User: The target is antibiotic biosynthesis monooxygenase.
Target sequence: MYSLQIEHQVRDFSMWRQAFDSDPLDRAGSGVRSFRIYRPVGDDYVMIELDFETQEAAVMFLARLEEEVWSSGGAAAPALVGTPETRIVEIVENTTVAW
Starting binder, the first parent sequence: SEDWTEEEFVERFARFRREHGASLSRAGRRELALIAVLIRYGDALRRESPPRAAERLRETFFRVGRALFRRLIEAHRQ

Folding the sequences together gives this model.
């Protein structure tokens, strides 16, 4: 399992969330199996993790994000500020601790 | 299906883009742009003198880009 990790500044989290929820690249059809959204408390910044079964799927989705979403200017990424930082990593373990 | 080296792939892609890029459909131009992005990410990893994991990731960018380019060439022949 692999994760595409993305982080960037946003103009407004709610504006970003609406764009994310519109799912312009069809996350399920693109191979996203699960995702997580984080932000620092009191900051207009997002950190996202998108999980894939293969590294190839993560690589392809990242290329589509840049070409079809981030490079569109204001249409598909209206809340984006600056250039996203990205990383593709292997998920070695993903465990829920019972309590 | 054949195995261009990364250098052959990049060179063939650059030539195809010069010779045919303006005549492609909108979908074909989007495919060109995706391939260019895959090459750019792979090339950036090469420059950073990376550990083995980054080398494998670099190879994946080029493998996906090469596979997409082969499909684009085949579609263009029609």
């Amino acid at each position: 399992m692999y994760s595409l990790q993305i982080e960037h500044q946003v103009r407004d989290f709610s504006m970003w969330r609406q764009a994310f929820d519109s799912d312009p690249l069809d996350r399920a059809g693109s191979g996203v199996r699960s995702f997580r959204i984080y932000r620092p408390v009191g900051d207009d910044y997002v950190m996202i993790e998108l999980d894939f079964e293969t590294q190839e799927a993560a690589v392809m989705f990242l290329a589509r994000l840049e070409e079809e979403v981030w490079s569109s200017g204001g249409a598909a990424a209206p809340a984006l500020v600056g250039t996203p930082e990205t990383r593709i990593v292997e998920i070695v373990e993903n465990t829920t601790v019972a309590w | 299906s054949e195995d261009w080296t990364e250098e052959e792939f990049v060179e063939r892609f650059a030539r195809f883009r010069r010779e045919h890029g303006a005549s492609l459909s909108r979908a074909g131009r989007r495919e060109l742009a995706l391939i260019a992005v895959l090459i750019r990410y792979g090339d950036a990893l090469r420059r950073e003198s990376p550990p083995r994991a980054a080398e494998r990731l670099r190879e994946t960018f080029f493998r996906v880009g090469r596979a997409l380019f082969r499909r684009l060439i085949e579609a263009h022949r029609q």
The structures and the binding effects discussed here all come from a structure prediction model, and none has been measured in a laboratory. The first mutant is Y41L/T60D, with one mutation in helix 2 of the binder and one in helix 3. How does it compare with the parent sequence?

Expert: It ranks lower. In the parent sequence, Y41 packs on the target's L62 and E66 and hydrogen-bonds to E66, while T60 bonds to the target's Q55 and packs on Q55, E56 and V59. The model finds no clear placement for the mutant, so its new contacts are unknown. One plausible cost is D60, which would bring a negative charge near the target's E56, but the two mutations cannot be separated.

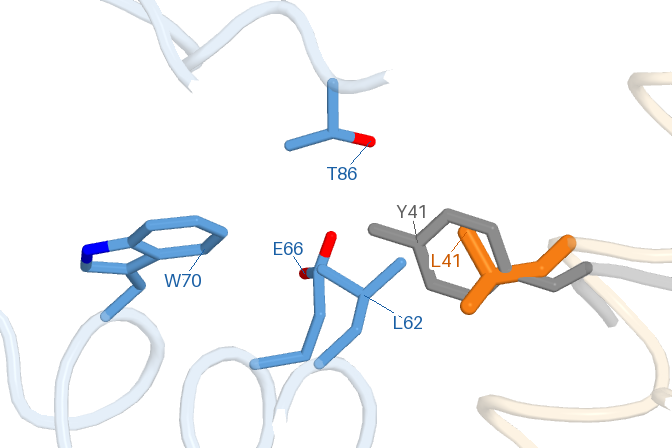
Close-up of Y41L beside target residues L62, E66, W70 and T86, with the old side chain in gray, the new one in orange and the target in blue. In every panel, a dashed line is a polar contact in that particular model; the text goes by what most predictions agree on, which may be fewer bonds.

User: So the starting binder is still the parent sequence. What about T60Y/L68W, both in helix 3?

Expert: This mutant underperforms the parent sequence in silico. T60 is the small residue that bonds to the target's Q55, and L68 sits further along the helix, only just reaching the target's M60. Again the model gives no dependable position for the mutant. Both new side chains are much larger than the old ones, so crowding is a reasonable guess.

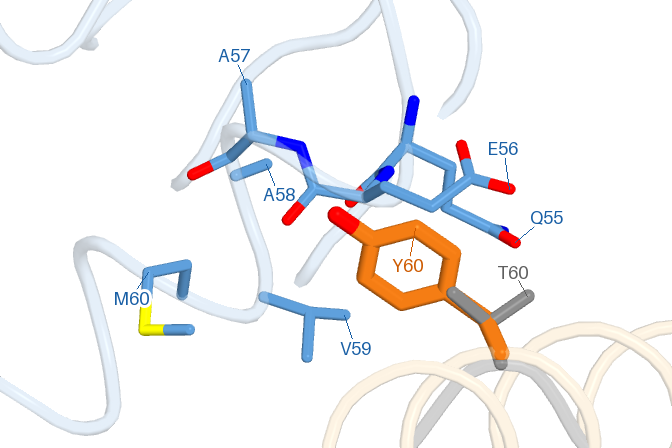
Close-up of T60Y, laid onto the earlier design's pose, with target residues Q55, E56, A57, A58, V59 and M60.

User: Next is R56K/F61E/R63E, again on the starting binder. All three positions are in helix 3.

Expert: A predicted loss. R56 makes only slight contact with the target's Y2 and Q55, F61 packs on the target's V59 and L62, and R63 forms a salt bridge with the target's E56. No reliable pose emerges for the mutant. R63E probably hurts, since it swaps an attraction to E56 for a repulsion, although F61E also puts a charge where a greasy ring used to be.

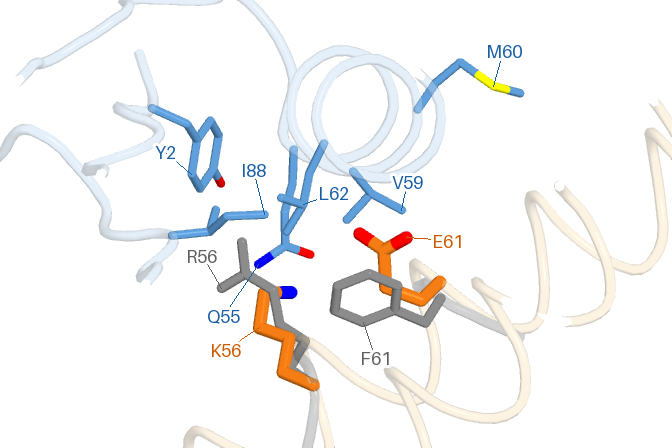
Close-up of F61E and R56K, laid onto the earlier design's pose, with target residues Y2, Q55, V59, M60, L62 and I88.

User: Back in helix 2, how does A33I/Y41Q fare against the same parent?

Expert: It is expected to be a weaker binder. A33 packs on the target's E67, and Y41 holds the target's L62 and E66. Q41 is still polar but has no aromatic ring, which may be part of the cost. The model cannot place this mutant clearly, so the share owed to A33I remains open.

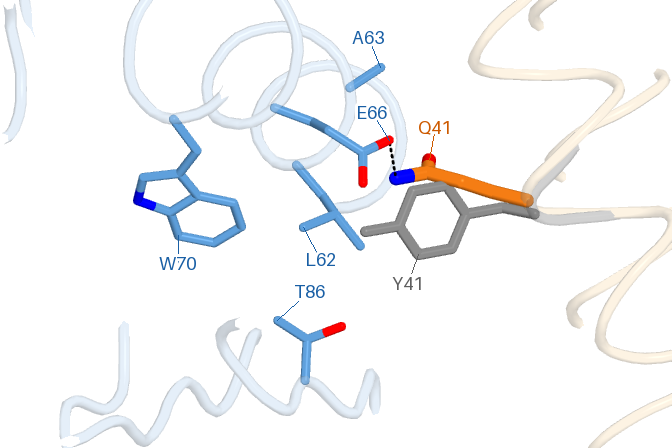
Close-up of Y41Q with target residues L62, A63, E66, W70 and T86.

User: And L38V/R56I/T60V/R63M, with one mutation in helix 2 and three in helix 3?

Expert: The mutant is computed to be unfavorable. L38 packs on the target's V59 and A63, and V38 is a shorter version of it. On helix 3, V60 cannot make the side-chain hydrogen bond that T60 could offer Q55, and M63 has no charge to pair with the target's E56. Losing those polar partners is the likely problem, but no trustworthy pose is available to confirm it.

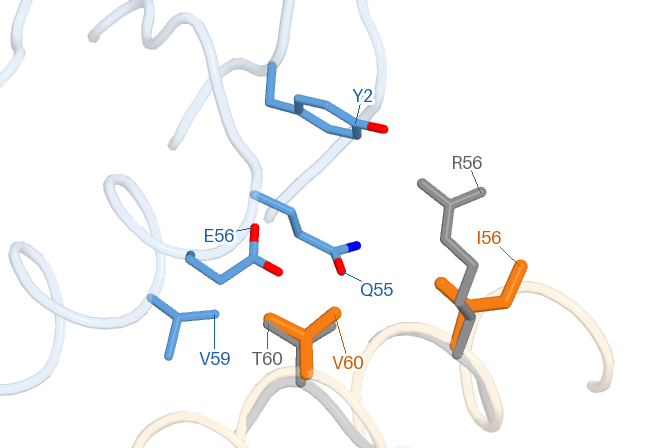
Close-up of T60V and R56I, laid onto the earlier design's pose, with target residues Y2, Q55, E56 and V59.

User: Keeping the starting binder as parent, what happens with L34M/V37D/L38D/L57P?

Expert: It ranks lower than the parent sequence. In helix 2, L34 packs on the target's A63, R64 and E67, V37 on A63 and E66, and L38 on V59 and A63. In helix 3, L57 packs on the target's Q55 and I88. The mutant has no well-defined placement. The likely trouble is that two acids enter a greasy patch near E66 while a proline strains helix 3.

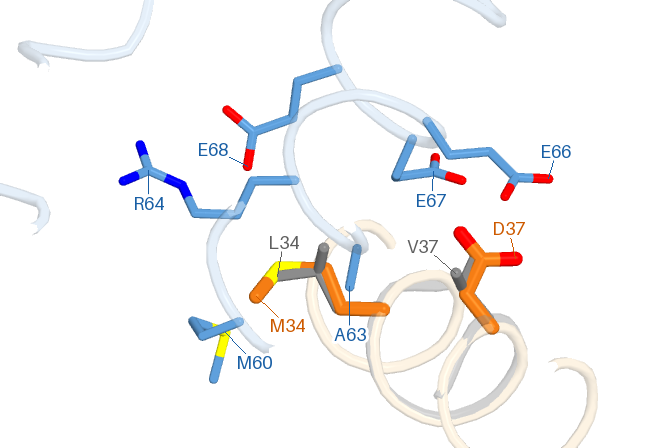
Close-up of L34M and V37D, laid onto the earlier design's pose, with target residues M60, A63, R64, E66, E67 and E68.

User: L34R/L38Q/R63E brings charge or polarity to three contact positions. Does the prediction favor it?

Expert: No, it is a predicted loss. L34 and L38 give the parent sequence greasy contacts around the target's A63, and R63 pairs with the target's E56. R63E reverses that pairing, which probably contributes, as might the polar Q38 beside V59. The model offers no clear pose, so the blame cannot be divided.

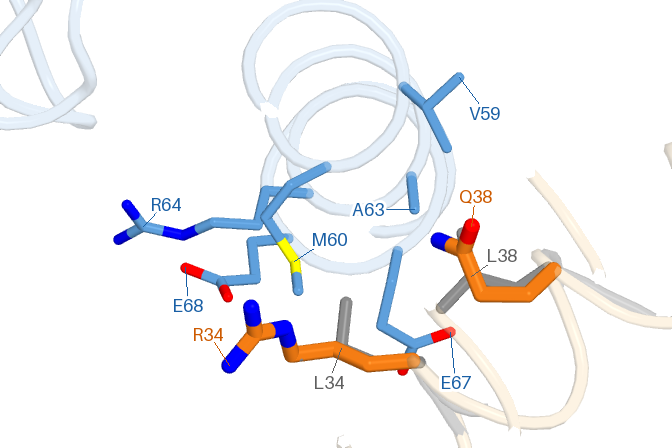
Close-up of L34R and L38Q, laid onto the earlier design's pose, with target residues V59, M60, A63, R64, E67 and E68.

User: L38N/Y41K/D43E stays entirely within helix 2. Where does it land?

Expert: Below the parent sequence in the predicted ranking. D43 has no steady contact with the target, so attention falls on the other two. N38 would set a polar group against the target's V59 and A63, a likely mismatch. K41 carries a charge that could suit the target's E66, yet the mutant still has no confident placement.

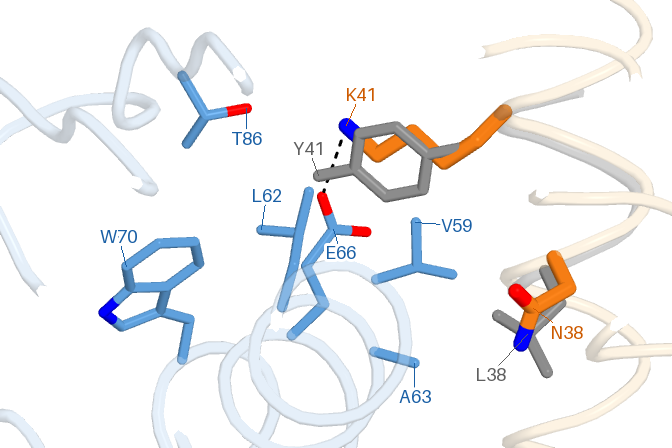
Close-up of Y41K and L38N with target residues V59, L62, A63, E66, W70 and T86.

User: Now R29A/Y41H/R52E, still on the starting binder. Positions 29 and 41 are in helix 2, and 52 is in helix 3.

Expert: This mutant outperforms the parent sequence in silico by a large margin, so all three mutations carry forward. H41 keeps the hydrogen bond to the target's E66 and still packs on it, but gives up L62. L57 also loses its packing on the target's Q55. Neither 29 nor 52 touches the target steadily before or after. The contacts shrink slightly, so they do not explain the gain, and it cannot be assigned to one mutation.

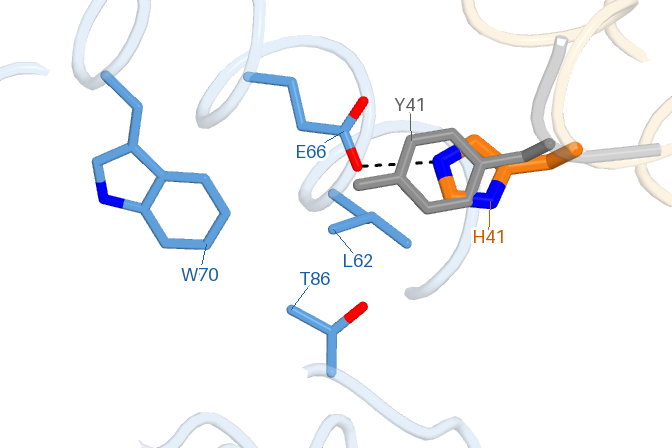
Close-up of Y41H with target residues L62, E66, W70 and T86.

User: With R29A/Y41H/R52E in the parent sequence, what does E7D/A33H do? E7 is in helix 1, and A33 is in helix 2.

Expert: It ranks lower. E7 makes no steady contact with the target, and neither does D7. A33 only packs on the target's E67, while H33 packs there and adds a hydrogen bond. On paper that looks like an improvement, so the contacts do not account for the predicted loss.

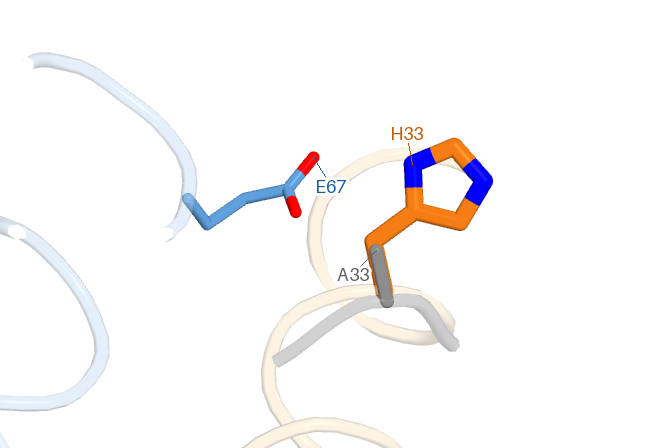
Close-up of A33H with target residue E67.

User: Same parent, larger change: R40A/L45A in helix 2 with T60E/F61Y in helix 3?

Expert: The mutant is expected to be a far weaker binder. R40 forms a salt bridge with the target's E66, T60 bonds to Q55 and packs beside E56 and V59, and F61 packs on V59. L45 has no steady contact. The model loses any clear pose. The charge balance probably suffers, because a positive partner for E66 disappears and E60 arrives next to the target's E56.

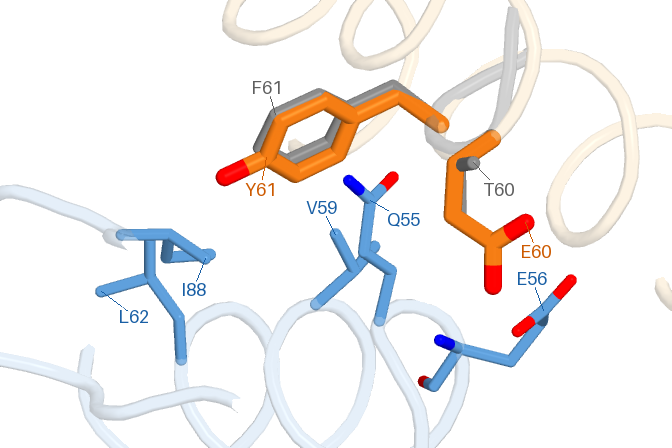
Close-up of T60E and F61Y, laid onto the earlier design's pose, with target residues Q55, E56, V59, L62 and I88.

User: A33H comes up again, now as A33H/I35V. Both positions are in helix 2. What is predicted?

Expert: A loss against the parent sequence. H33 again bonds to the target's E67 and packs on it, and H41 picks up packing on the target's L62. Position 35 has no steady contact with either side chain. The visible contacts improve while the ranking falls, so the cause lies somewhere they do not show.

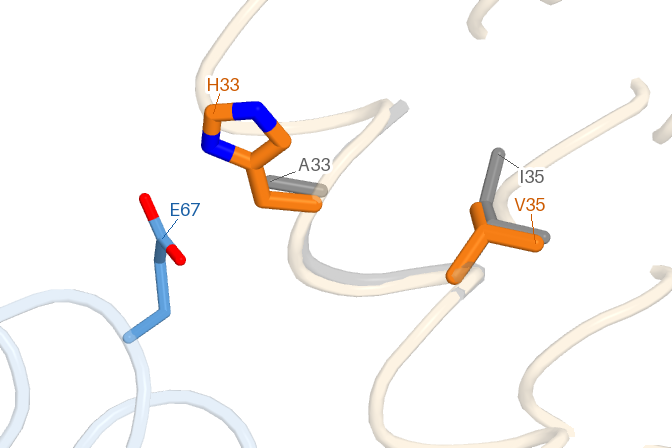
Close-up of A33H and I35V with target residue E67.

User: And A33H/L34V/D43L/A53S, with three mutations in helix 2 and the last in helix 3?

Expert: It ranks higher than the parent sequence, and all four mutations are kept. H33 makes its usual bond to the target's E67. V34, shorter than L34, holds on to E67 but lets go of A63 and R64, while the binder's E31 gains a salt bridge with the target's R64. Positions 43 and 53 stay out of steady contact. The new E31 pairing may help. A33H sat in two lower-ranked mutants, so it does not earn the credit by itself.

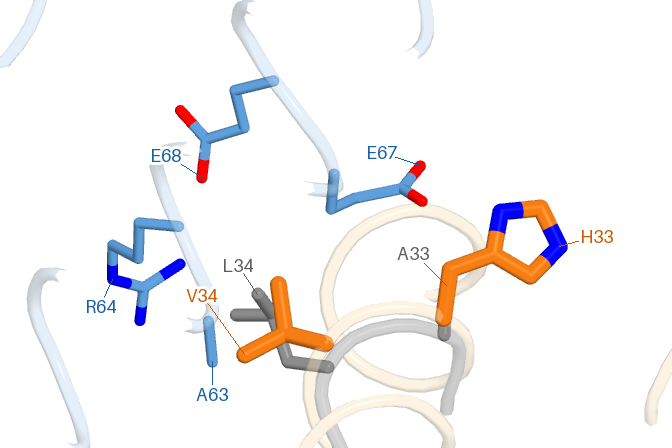
Close-up of L34V and A33H with target residues A63, R64, E67 and E68.

User: From that new parent sequence, consider E31D/V34L/L38N in helix 2 plus P50R in the loop.

Expert: The prediction is strongly unfavorable. E31 pairs with the target's R64 but also lies close to the like-charged E68. V34 packs on the target's E67, L38 on V59 and A63, and P50 touches nothing steadily. No dependable pose is found. N38, a polar group facing greasy target residues, is a likely contributor, though four mutations arrive together.

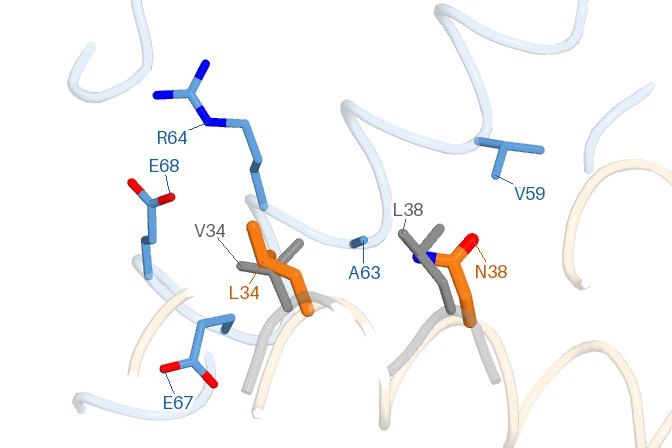
Close-up of V34L and L38N with target residues V59, A63, R64, E67 and E68.

User: What about V34L/H41L/L43R/F61Y on the same parent?

Expert: It falls far below the parent sequence in silico. L34 regains packing on the target's A63 and R64 and keeps E67. L41, however, trades its bond and packing at the target's E66 for packing on L62, and Y61 keeps V59 but drops L62. Elsewhere, E31 loses its salt bridge with the target's R64, and L38 loses V59. Position 43 remains without steady contact. The missing polar links to E66 and R64 may outweigh the added greasy packing.

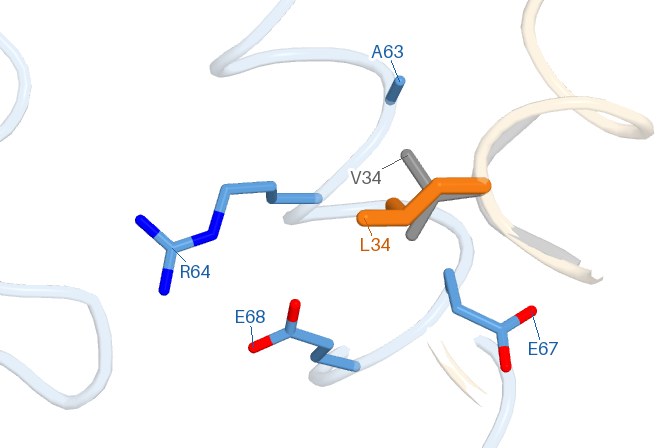
Close-up of V34L with target residues A63, R64, E67 and E68.

User: R30K/L38F is a smaller set, both in helix 2. Its outcome?

Expert: A large predicted loss. R30 makes only marginal contact with the target's E67, and K30 keeps the positive charge. L38 packs on the target's V59 and A63, so the bulkier F38 is the stronger suspect, perhaps through poor fit. The model does not settle on a pose that would show it.

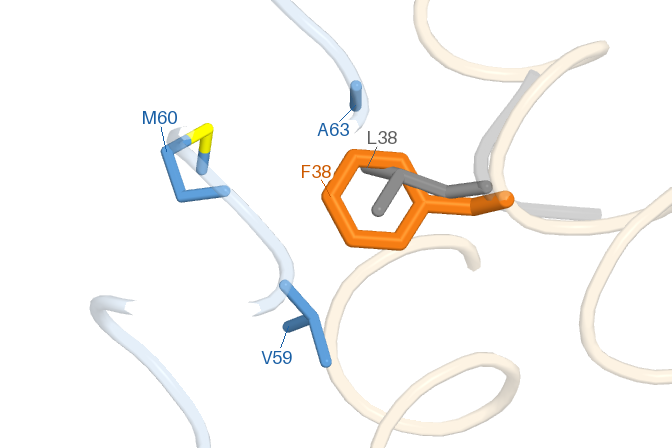
Close-up of L38F with target residues V59, M60 and A63.

User: F38 appears once more in H33A/V34L/L38F/H41R, all in helix 2. How does that mutant do?

Expert: It is computed to be far less favorable than the parent sequence, despite many contacts. F38 packs on the target's V59, M60 and A63, and L34 on A63 and R64. R41 forms a salt bridge with the target's E66, packs on L62 and bonds to T86, while L57 regains Q55. Against that, A33 keeps only packing on E67, E31 loses its salt bridge with R64, and F61 loses L62. This tally does not explain so large a drop.

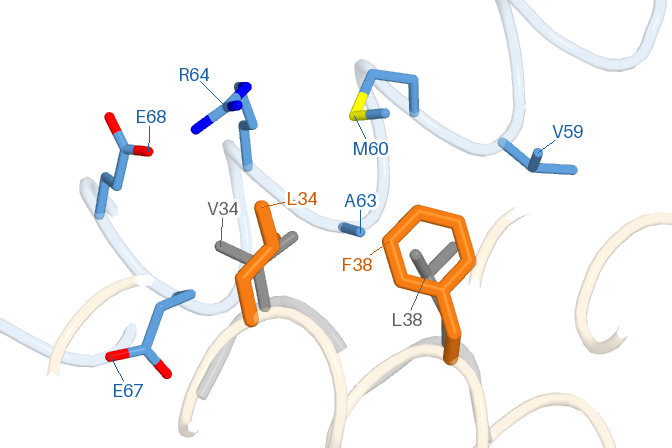
Close-up of V34L and L38F with target residues V59, M60, A63, R64, E67 and E68.

User: In helix 3, what does R56Y/F61A/R63I/L68K do?

Expert: It ranks far lower, and the binder is modelled in a different pose. Y56 now bonds to the target's E68, and K68 forms a salt bridge with E66 where L68 had packed on M60. But A61 merely grazes M60 after F61 had packed on V59 and L62, and I63 is only near E67 after R63 had paired with E56. Losing those two anchors together is a plausible reason for the shift.

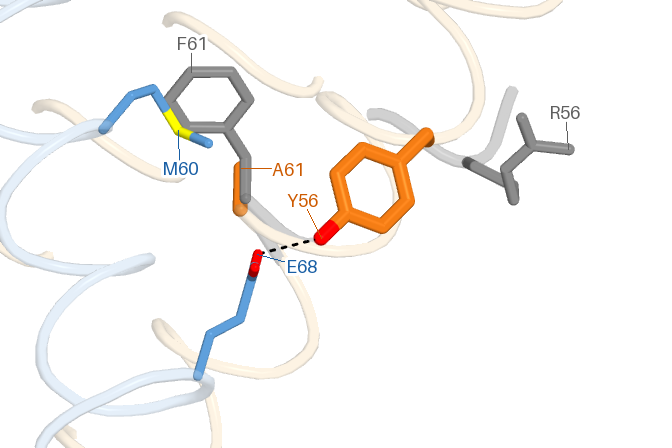
Close-up of F61A and R56Y, with the old binder laid onto the new pose, and target residues M60 and E68.

User: Finally for this parent, R12A in helix 1 with E31D in helix 2?

Expert: This mutant is predicted to be a stronger binder than the parent sequence, and both mutations are kept. Position 12 has no steady contact before or after. D31 no longer reaches the target's R64, so that salt bridge goes, but so does the like charge close to the target's E68. Relief from that repulsion could help. F61 also gives up its packing on the target's L62, and R12A may matter in ways the contacts do not show.

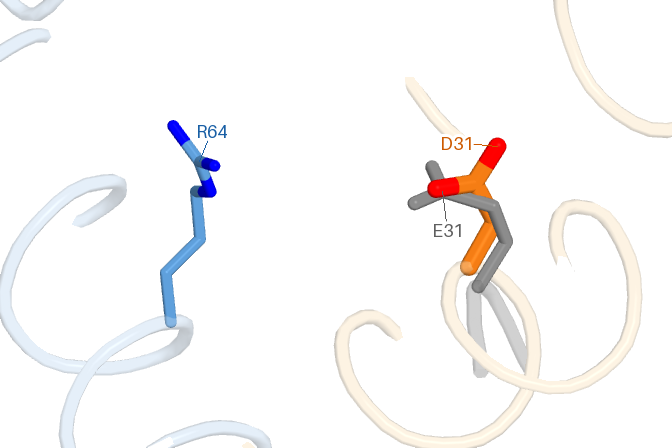
Close-up of E31D with target residue R64.

User: Which sequence ends up best overall?

Expert: That last mutant, which ranks far above the starting binder. It carries R12A, R29A, E31D, A33H, L34V, Y41H, D43L, R52E and A53S.
Best design: SEDWTEEEFVEAFARFRREHGASLSRAGARDLHVIAVLIRHGLALRRESPPESAERLRETFFRVGRALFRRLIEAHRQ

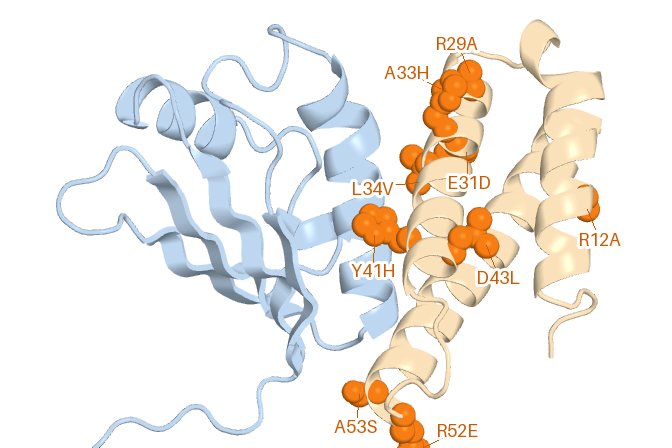
The whole final complex, with the target in pale blue, the binder in pale orange and the side chains that differ from the start as orange spheres.

User: What does this target want from a binder?

Expert: The predictions favor two binder helices lying against the target's helical stretch from Q55 to E68, where greasy residues (V59, M60, A63) sit among acids (E56, E66, E67, E68).

In the middle, they favor L38 against V59 and A63. V, N, Q, D and F there all came with lower rankings, so neither a shorter, a polar nor a bulkier side chain looks promising. V37 and V64 add greasy packing, and the one mutant with an acid at 37 ranked lower. At 34, V appears in the best design, while M, R and a return to L all sat in losing mutants, even where L made more contacts.

Around that center, positive charge suits the acids: R40 faces E66 and R63 faces E56. Mutants that removed either one fell. T60, small and able to bond to Q55, outlasted D, E, V and Y, and F61 outlasted E, A and Y. At 41, H is favored over L, Q, K and R, so charge facing E66 is not enough by itself. H33 reaches E67, but its value seems to depend on its companions.

The things to avoid are acids facing E56 or E66, polar groups against V59 and A63, and proline inside a contact helix. Most of these mutations were tested in groups, so each lesson is a lean, not a proof. Each predicted gain also included mutations away from the interface whose role is unresolved, and extra contacts alone did not guarantee a higher ranking.